# Changes to a nanobody against COQ7

The target was ubiquinone biosynthesis protein COQ7 from Pseudomonadota.

Target sequence: MVRELRSDHAGESGAVYIYKGITAVAHWRQDVELLAFARQHGDTETEHLRLIEDWLPAERRSRLLLPWRMAGWLTGALPALFGRRAVYGTIAAVETFVDVHYQQQIDHLRQHGGPAGLLPLLARCQVDEQHHRDEAAALAGHDSPWLLRWWCKVVSSGSAAAVVLARRV

Starting nanobody, numbered sequentially: QVQLQESGGGLVQPGGSLRLSCAASGSISSNNIRGWYRQAPGKQRELVAAISHRGTTNYADSVKGRFTISRDNAKNTVYLQMNSLKPEDTAVYYCTAFDFDRERDYWGQGTQVTVSS

Here is the predicted structure of the unmutated complex.
């Protein structure tokens, strides 16, 4: 369970930086709608990070937080260069992965037990991530270029690999 | 080896108060989560309150505003102050601890709380 909380903390830290990357490019492009989206979602991710830090001791957090933050920033900034639709597609892909990851941990806690108070925490985070996924998917639309589909596969694969590494480090 | 000992349970009238204590003996790490569960006859065990290593708390909706969890790290003891008790609060109350360094749960034996006229 400690390894899973470590990966959750690393993921939320990276997610905060996804929205910082989006914001940087959206400011440059003067895209007011994307700035509002990034602020709303980024504030939620910041709250999730704080909630996890309240329950995960500093000594058990990932040693690779700086690389996670840099990867997050790039994951947001790069699609933002191509516009709002690329961002929304990217976020939908990330949040779909995050939802599955949280669900696996919730199922484990219900079946095997764990630290008191963690189940409500994870459930709260998951509900917010599901709302973010659904909102981003609706804004992205149903028709996407092959380059965006390829990029989303890279992001999904990268997220899975990052979780495996963050559980260990 | 860590052992948890509950105390403070008993019989109380509706509207009354009780304070449960749970002392940890042995070498528990300072990075631990403490909590209280309860189990009424014929029902599933439910979380009542939890407190993190930093003192952040979480409560079941049914007890929010009436119960307070606290901890004294110098004594390795967690408390549950139960106010405005109702017959529905009748249960065996168990304390728990999770040690982040050992990655292990510990449970107490339980203490009976009965709220009855």

Every structure and binding outcome described here was computed, not measured.

## Trial 1: S to L at position 52, D to L at position 105

This pair was predicted to bind worse than the template, the best design so far. In CDR2, S52 had hydrogen-bonded to the backbone of target D54 and rested against target W55. Leucine touched both but had no hydroxyl for the bond, and nearby binder residues lost packing, which suggested crowding. In CDR3, L105 settled against target G114, which the aspartate had only grazed.

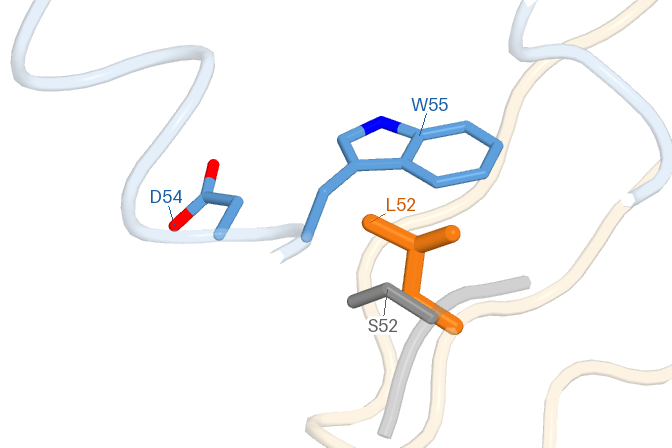
S to L at position 52 beside target D54 and W55, with the old side chain gray, the new one orange and target residues blue. Dashes in these pictures mark polar contacts in a single prediction; the description keeps to bonds found in a majority of the models.

## Trial 2: G to A at position 35, A to V at 50, T to G at 56, F to Y at 100

Together these were predicted to be severely damaging, and no reliable complex emerged. Binder G35 and A50 had lain near target A116, T56 against target D54 and W55, and F100 against target V2, L5 and P57. Added bulk, lost packing or a hydroxyl on a nonpolar patch could each have been responsible.

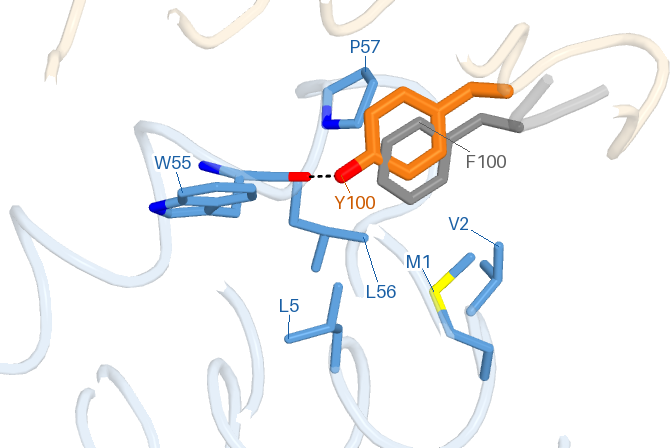
F to Y at position 100, with target residues including V2, L5 and P57.

## Trial 3: N to E at position 31, I to L at 51, R to S at 54, F to H at 98

These changes were predicted to be tolerated, leaving binding about level. In CDR1, E31 exchanged a hydrogen bond to target E59 for like-charge proximity. Binder S54 gave up a salt bridge to target D54, but bonded to its backbone and removed a positive charge near target R61. H98 kept target P115 and lost V2, while L51 stayed peripheral. Binder H53 and T56 gained hydrogen bonds to target D54, so gains may have offset losses. The template was kept.

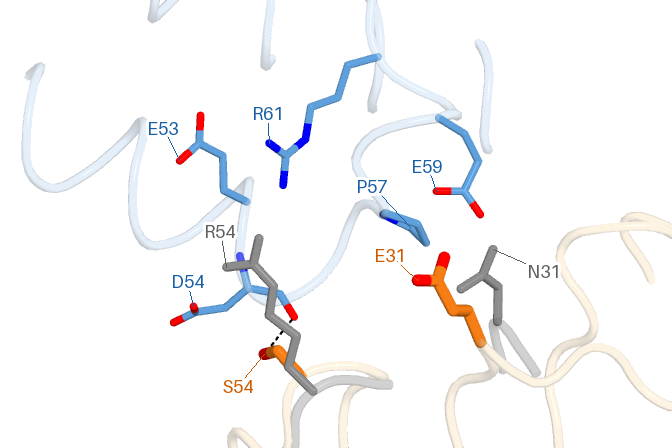
N to E at position 31 and R to S at position 54, with target D54, P57, E59 and R61.

## Trial 4: I to L at position 33

The leucine variant was predicted to bind worse. Like isoleucine, it lay against target W55 and A116, and it also reached P115. The contacts did not explain the decline, though isoleucine's branching near the backbone may have suited this CDR1 site.

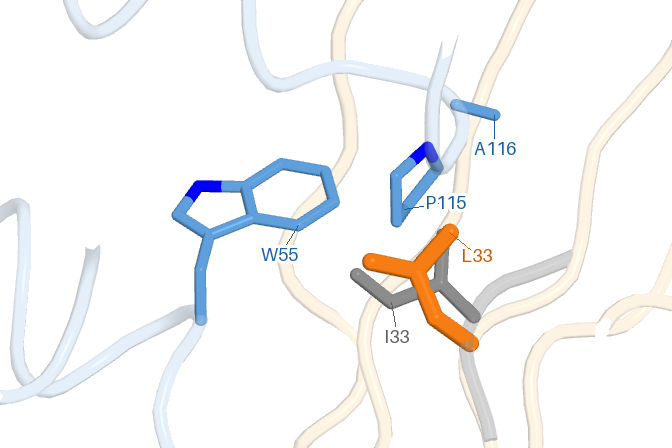
I to L at position 33, with target W55, P115 and A116.

## Trial 5: H to A at position 53, T to K at position 96

Worse binding was predicted, with no dependable placement on the target. The binder's H53 ring had covered target W55, L56 and P57, a span beyond alanine's reach. Lysine also put a long, charged side chain where T96 had skimmed target A116, so either change could have hurt.

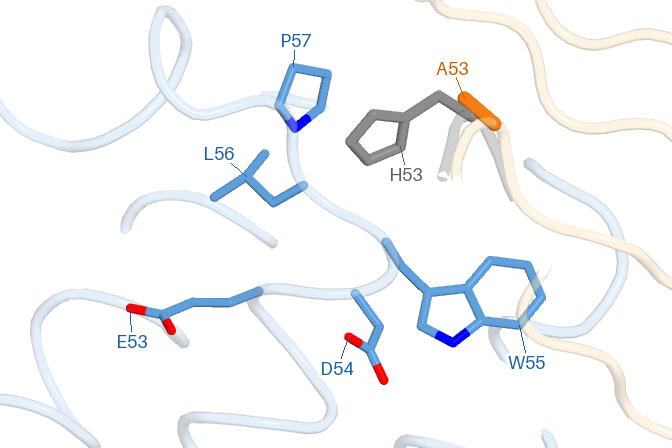
H to A at position 53, with target E53 through P57.

## Trial 6: I to M at position 33, D to H at position 101

This combination was predicted to be highly damaging and left the binding geometry uncertain. Flexible methionine may have fitted target W55 and A116 less snugly than I33. Histidine also removed a CDR3 negative charge on the fringe of target R60.

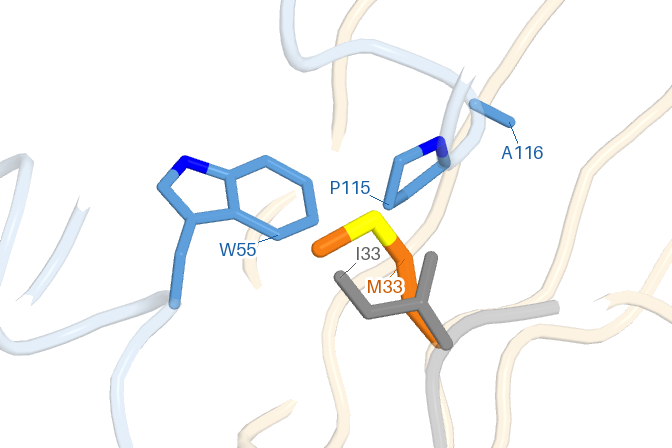
I to M at position 33, with target W55, P115 and A116.

## Trial 7: I to Y at position 33, S to G at position 52

The design was predicted to bind far worse and could not be placed with confidence. Both original residues had touched target W55. Tyrosine may have been too large there, while glycine removed the hydroxyl available to the target D54 backbone.

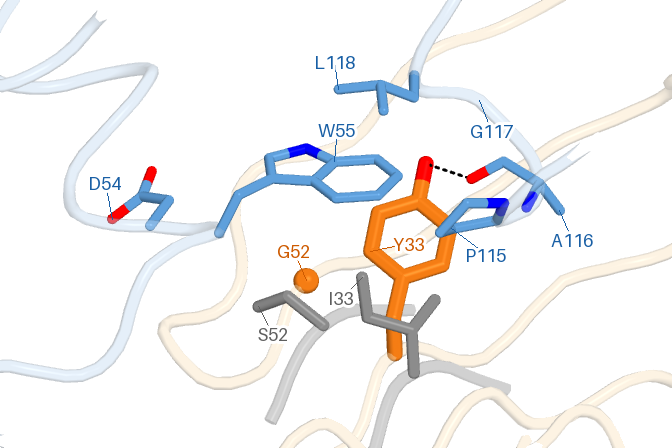
I to Y at position 33 and S to G at position 52, with target D54, W55, P115 and A116.

## Trial 8: S to T at position 52

Adding this methyl group was predicted to be damaging. T52 still touched target W55, but the bond to the target D54 backbone disappeared. Binder A50 and T56 came off W55, and H53 off target L56. Although I33 and F100 gained packing, the branched side chain seemed to unsettle CDR2.

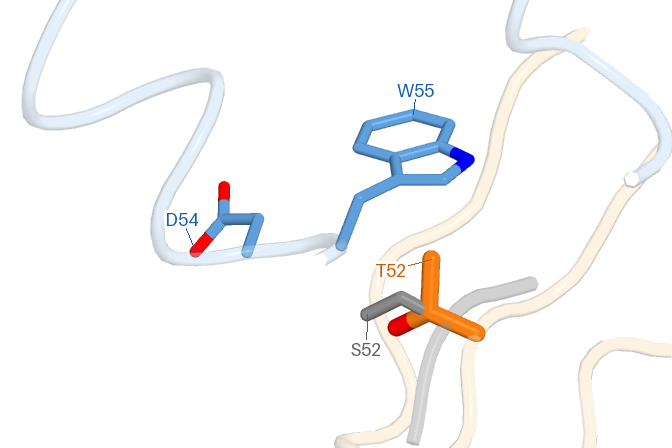
S to T at position 52, with target D54 and W55.

## Trial 9: I to L at position 51

On its own, this change from trial 3 was predicted to be advantageous, and it entered the template. Both side chains only brushed target W55, so contacts offered no explanation. An indirect effect on the shape of CDR2 was possible.

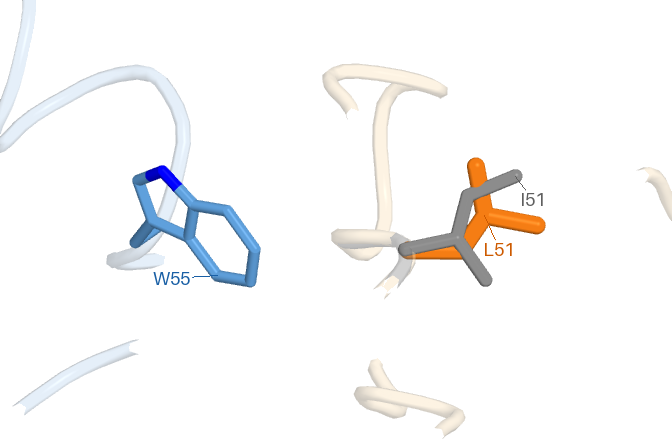
I to L at position 51, with target W55.

## Trial 10: T to S at position 56, D to A at position 105

The pair was predicted to bind worse than the new template. Binder S56 kept its packing against target D54 and W55 and added a hydrogen bond to D54, while binder N58 bonded to the target G117 backbone. A105 lost the aspartate's faint contact with target G114 and P115. Extra hydrogen bonds evidently did not guarantee improvement.

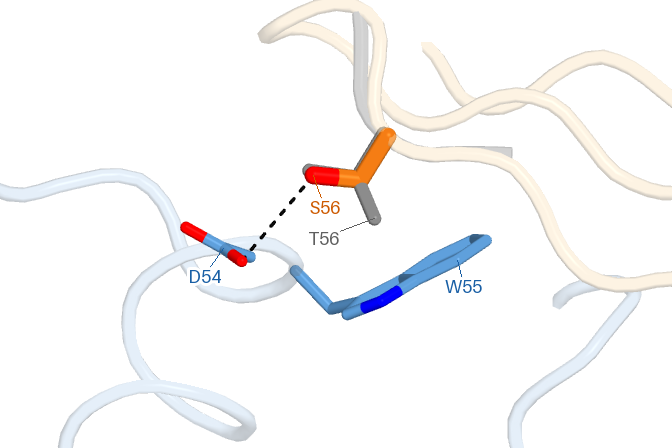
T to S at position 56, with target D54 and W55.

## Trial 11: A to P at position 50, D to N at position 105

Better binding was predicted, and both changes were carried forward. P50 retained alanine's contacts with target W55 and A116 and extended to G117. N105 hydrogen-bonded to the target G114 backbone, plausibly because an amide can donate a hydrogen where a carboxylate cannot.

Elsewhere, binder H53 bonded to the target E53 backbone, S52 gained packing on target D54, and I33 shifted from target A116 to P115. Binder L47 and N58 lost packing. Neither change could be credited separately.

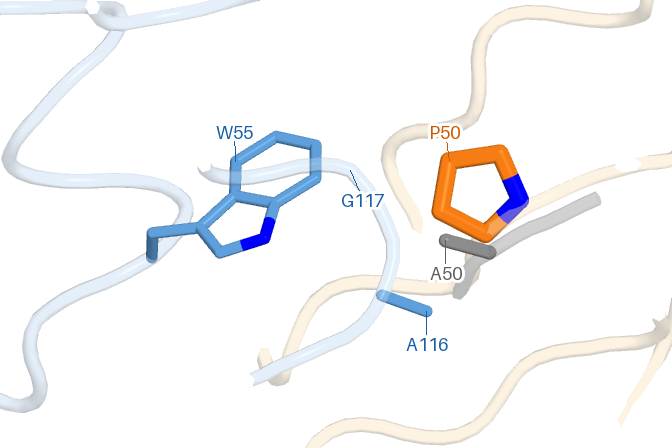
A to P at position 50, with target W55, A116 and G117.

## Trial 12: S to T at position 52

On the updated template, threonine was again predicted to be damaging. This time it preserved serine's backbone bond to target D54 and its packing on D54 and W55. However, binder H53 lost its bond to target E53, and T56 left W55. The likelier problem in both threonine trials was therefore disturbance of neighbouring residues.

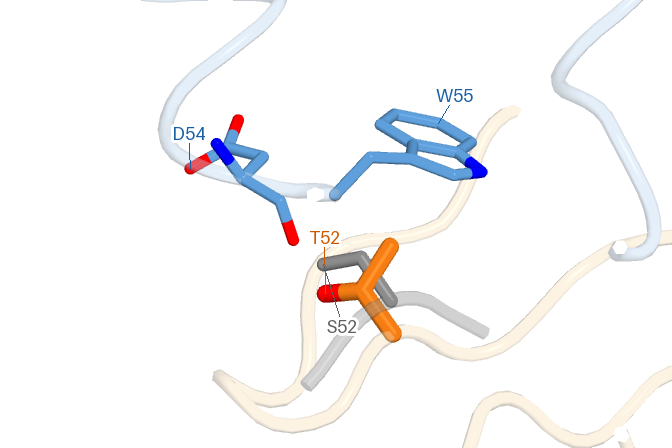
S to T at position 52, with target D54 and W55.

## Trial 13: S to R at position 29, I to P at 33, D to V at 101, E to L at 103

This set was predicted to bind much worse, yielding no trustworthy complex. In the template, D101 formed a salt bridge with target R60, and E103 bonded to the backbone of target M1 and V2. Nonpolar side chains could do neither. Proline may also have distorted CDR1 beside target W55 and P115, whereas S29 had no stable contact to lose.

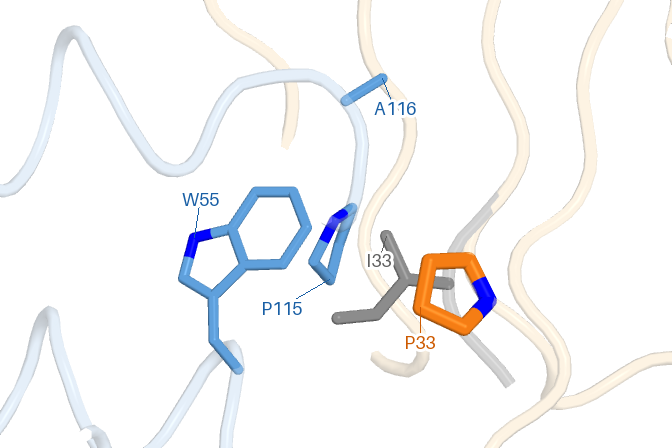
I to P at position 33, with target W55, P115 and A116.

## Trial 14: H to Y at position 53, T to V at 56, F to M at 100, E to D at 103

The combination was predicted to be advantageous and became the template. Y53 kept histidine's bond to the target E53 backbone and its coverage of W55 through P57, trading a bond to target D54 for packing. V56 touched only D54, giving up threonine's hydrogen bond and W55 contact, and binder S52 lost its packing on D54.

In CDR3, M100 retained target V2 and P57 and reached R60, while the shorter D103 held target M1 but released V2. Broader packing at positions 53 and 100 may have outweighed the losses, though no change was isolated.

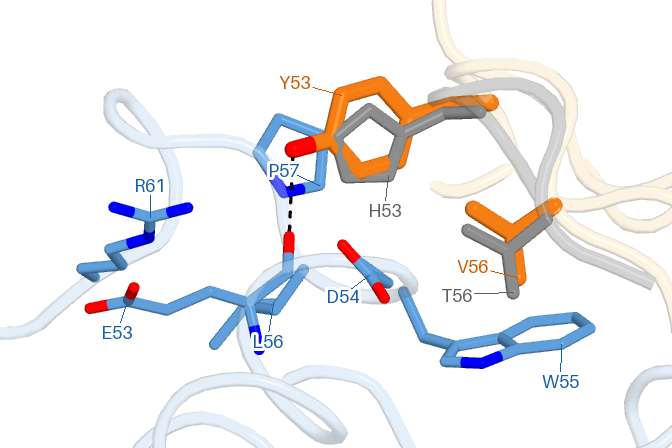
H to Y at position 53 and T to V at position 56, with target E53 through P57 and R61.

## Trial 15: I to F at position 33, P to T at 50, Y to W at 53, V to T at 56

These changes were predicted to be very damaging, and no convincing arrangement was found. Binder I33, P50 and Y53 had all touched target W55, so larger rings and the loss of proline may have spoiled that shared fit. Threonine, replacing V56 beside target D54, had been accommodated in earlier templates.

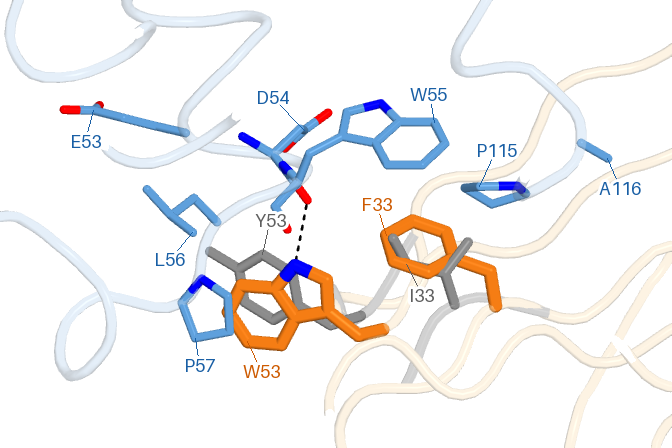
Y to W at position 53 and I to F at position 33, with target E53 through P57, P115 and A116.

## The final design and what the target wants

The best design came from trial 14 and carried P50, L51, Y53, V56, M100, D103 and N105. It was predicted to bind far better than the start, with moderate confidence in the modelled interface.

Final sequence: QVQLQESGGGLVQPGGSLRLSCAASGSISSNNIRGWYRQAPGKQRELVAPLSYRGVTNYADSVKGRFTISRDNAKNTVYLQMNSLKPEDTAVYYCTAFDMDRDRNYWGQGTQVTVSS

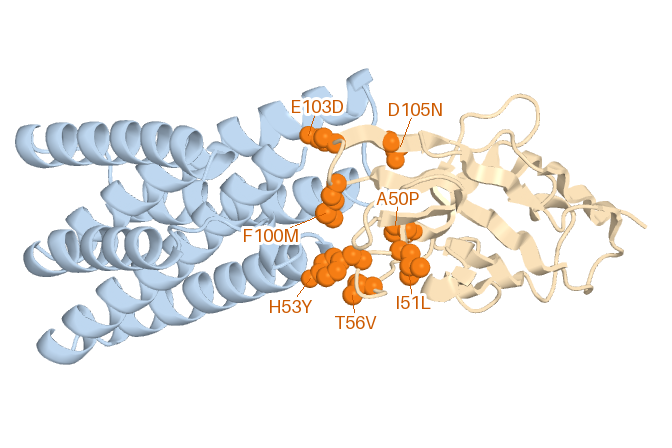
The final complex, with the target pale blue, the binder pale orange and side chains that differ from the start as orange spheres.

The predictions favored a close fit around target D54 through P57 and the loop from G114 to G117. On the binder, that meant isoleucine at 33, compact proline at 50, a small hydroxyl-bearing serine at 52 and a tyrosine ring at 53, all touching target W55, with leucine at 51 just outside.

In CDR3, the favored design placed nonpolar F98 and M100 against target V2, acidic D101 against target R60, and polar D103 and N105 at the backbone of target M1 and G114. Support for these residues, and for P50 and Y53, came from combined changes.

The predictions most clearly discouraged enlarging S52 or replacing I33, where every substitution tried belonged to a poorer design. More tentatively, they argued against removing the ring at 53 or the acids at 101 and 103.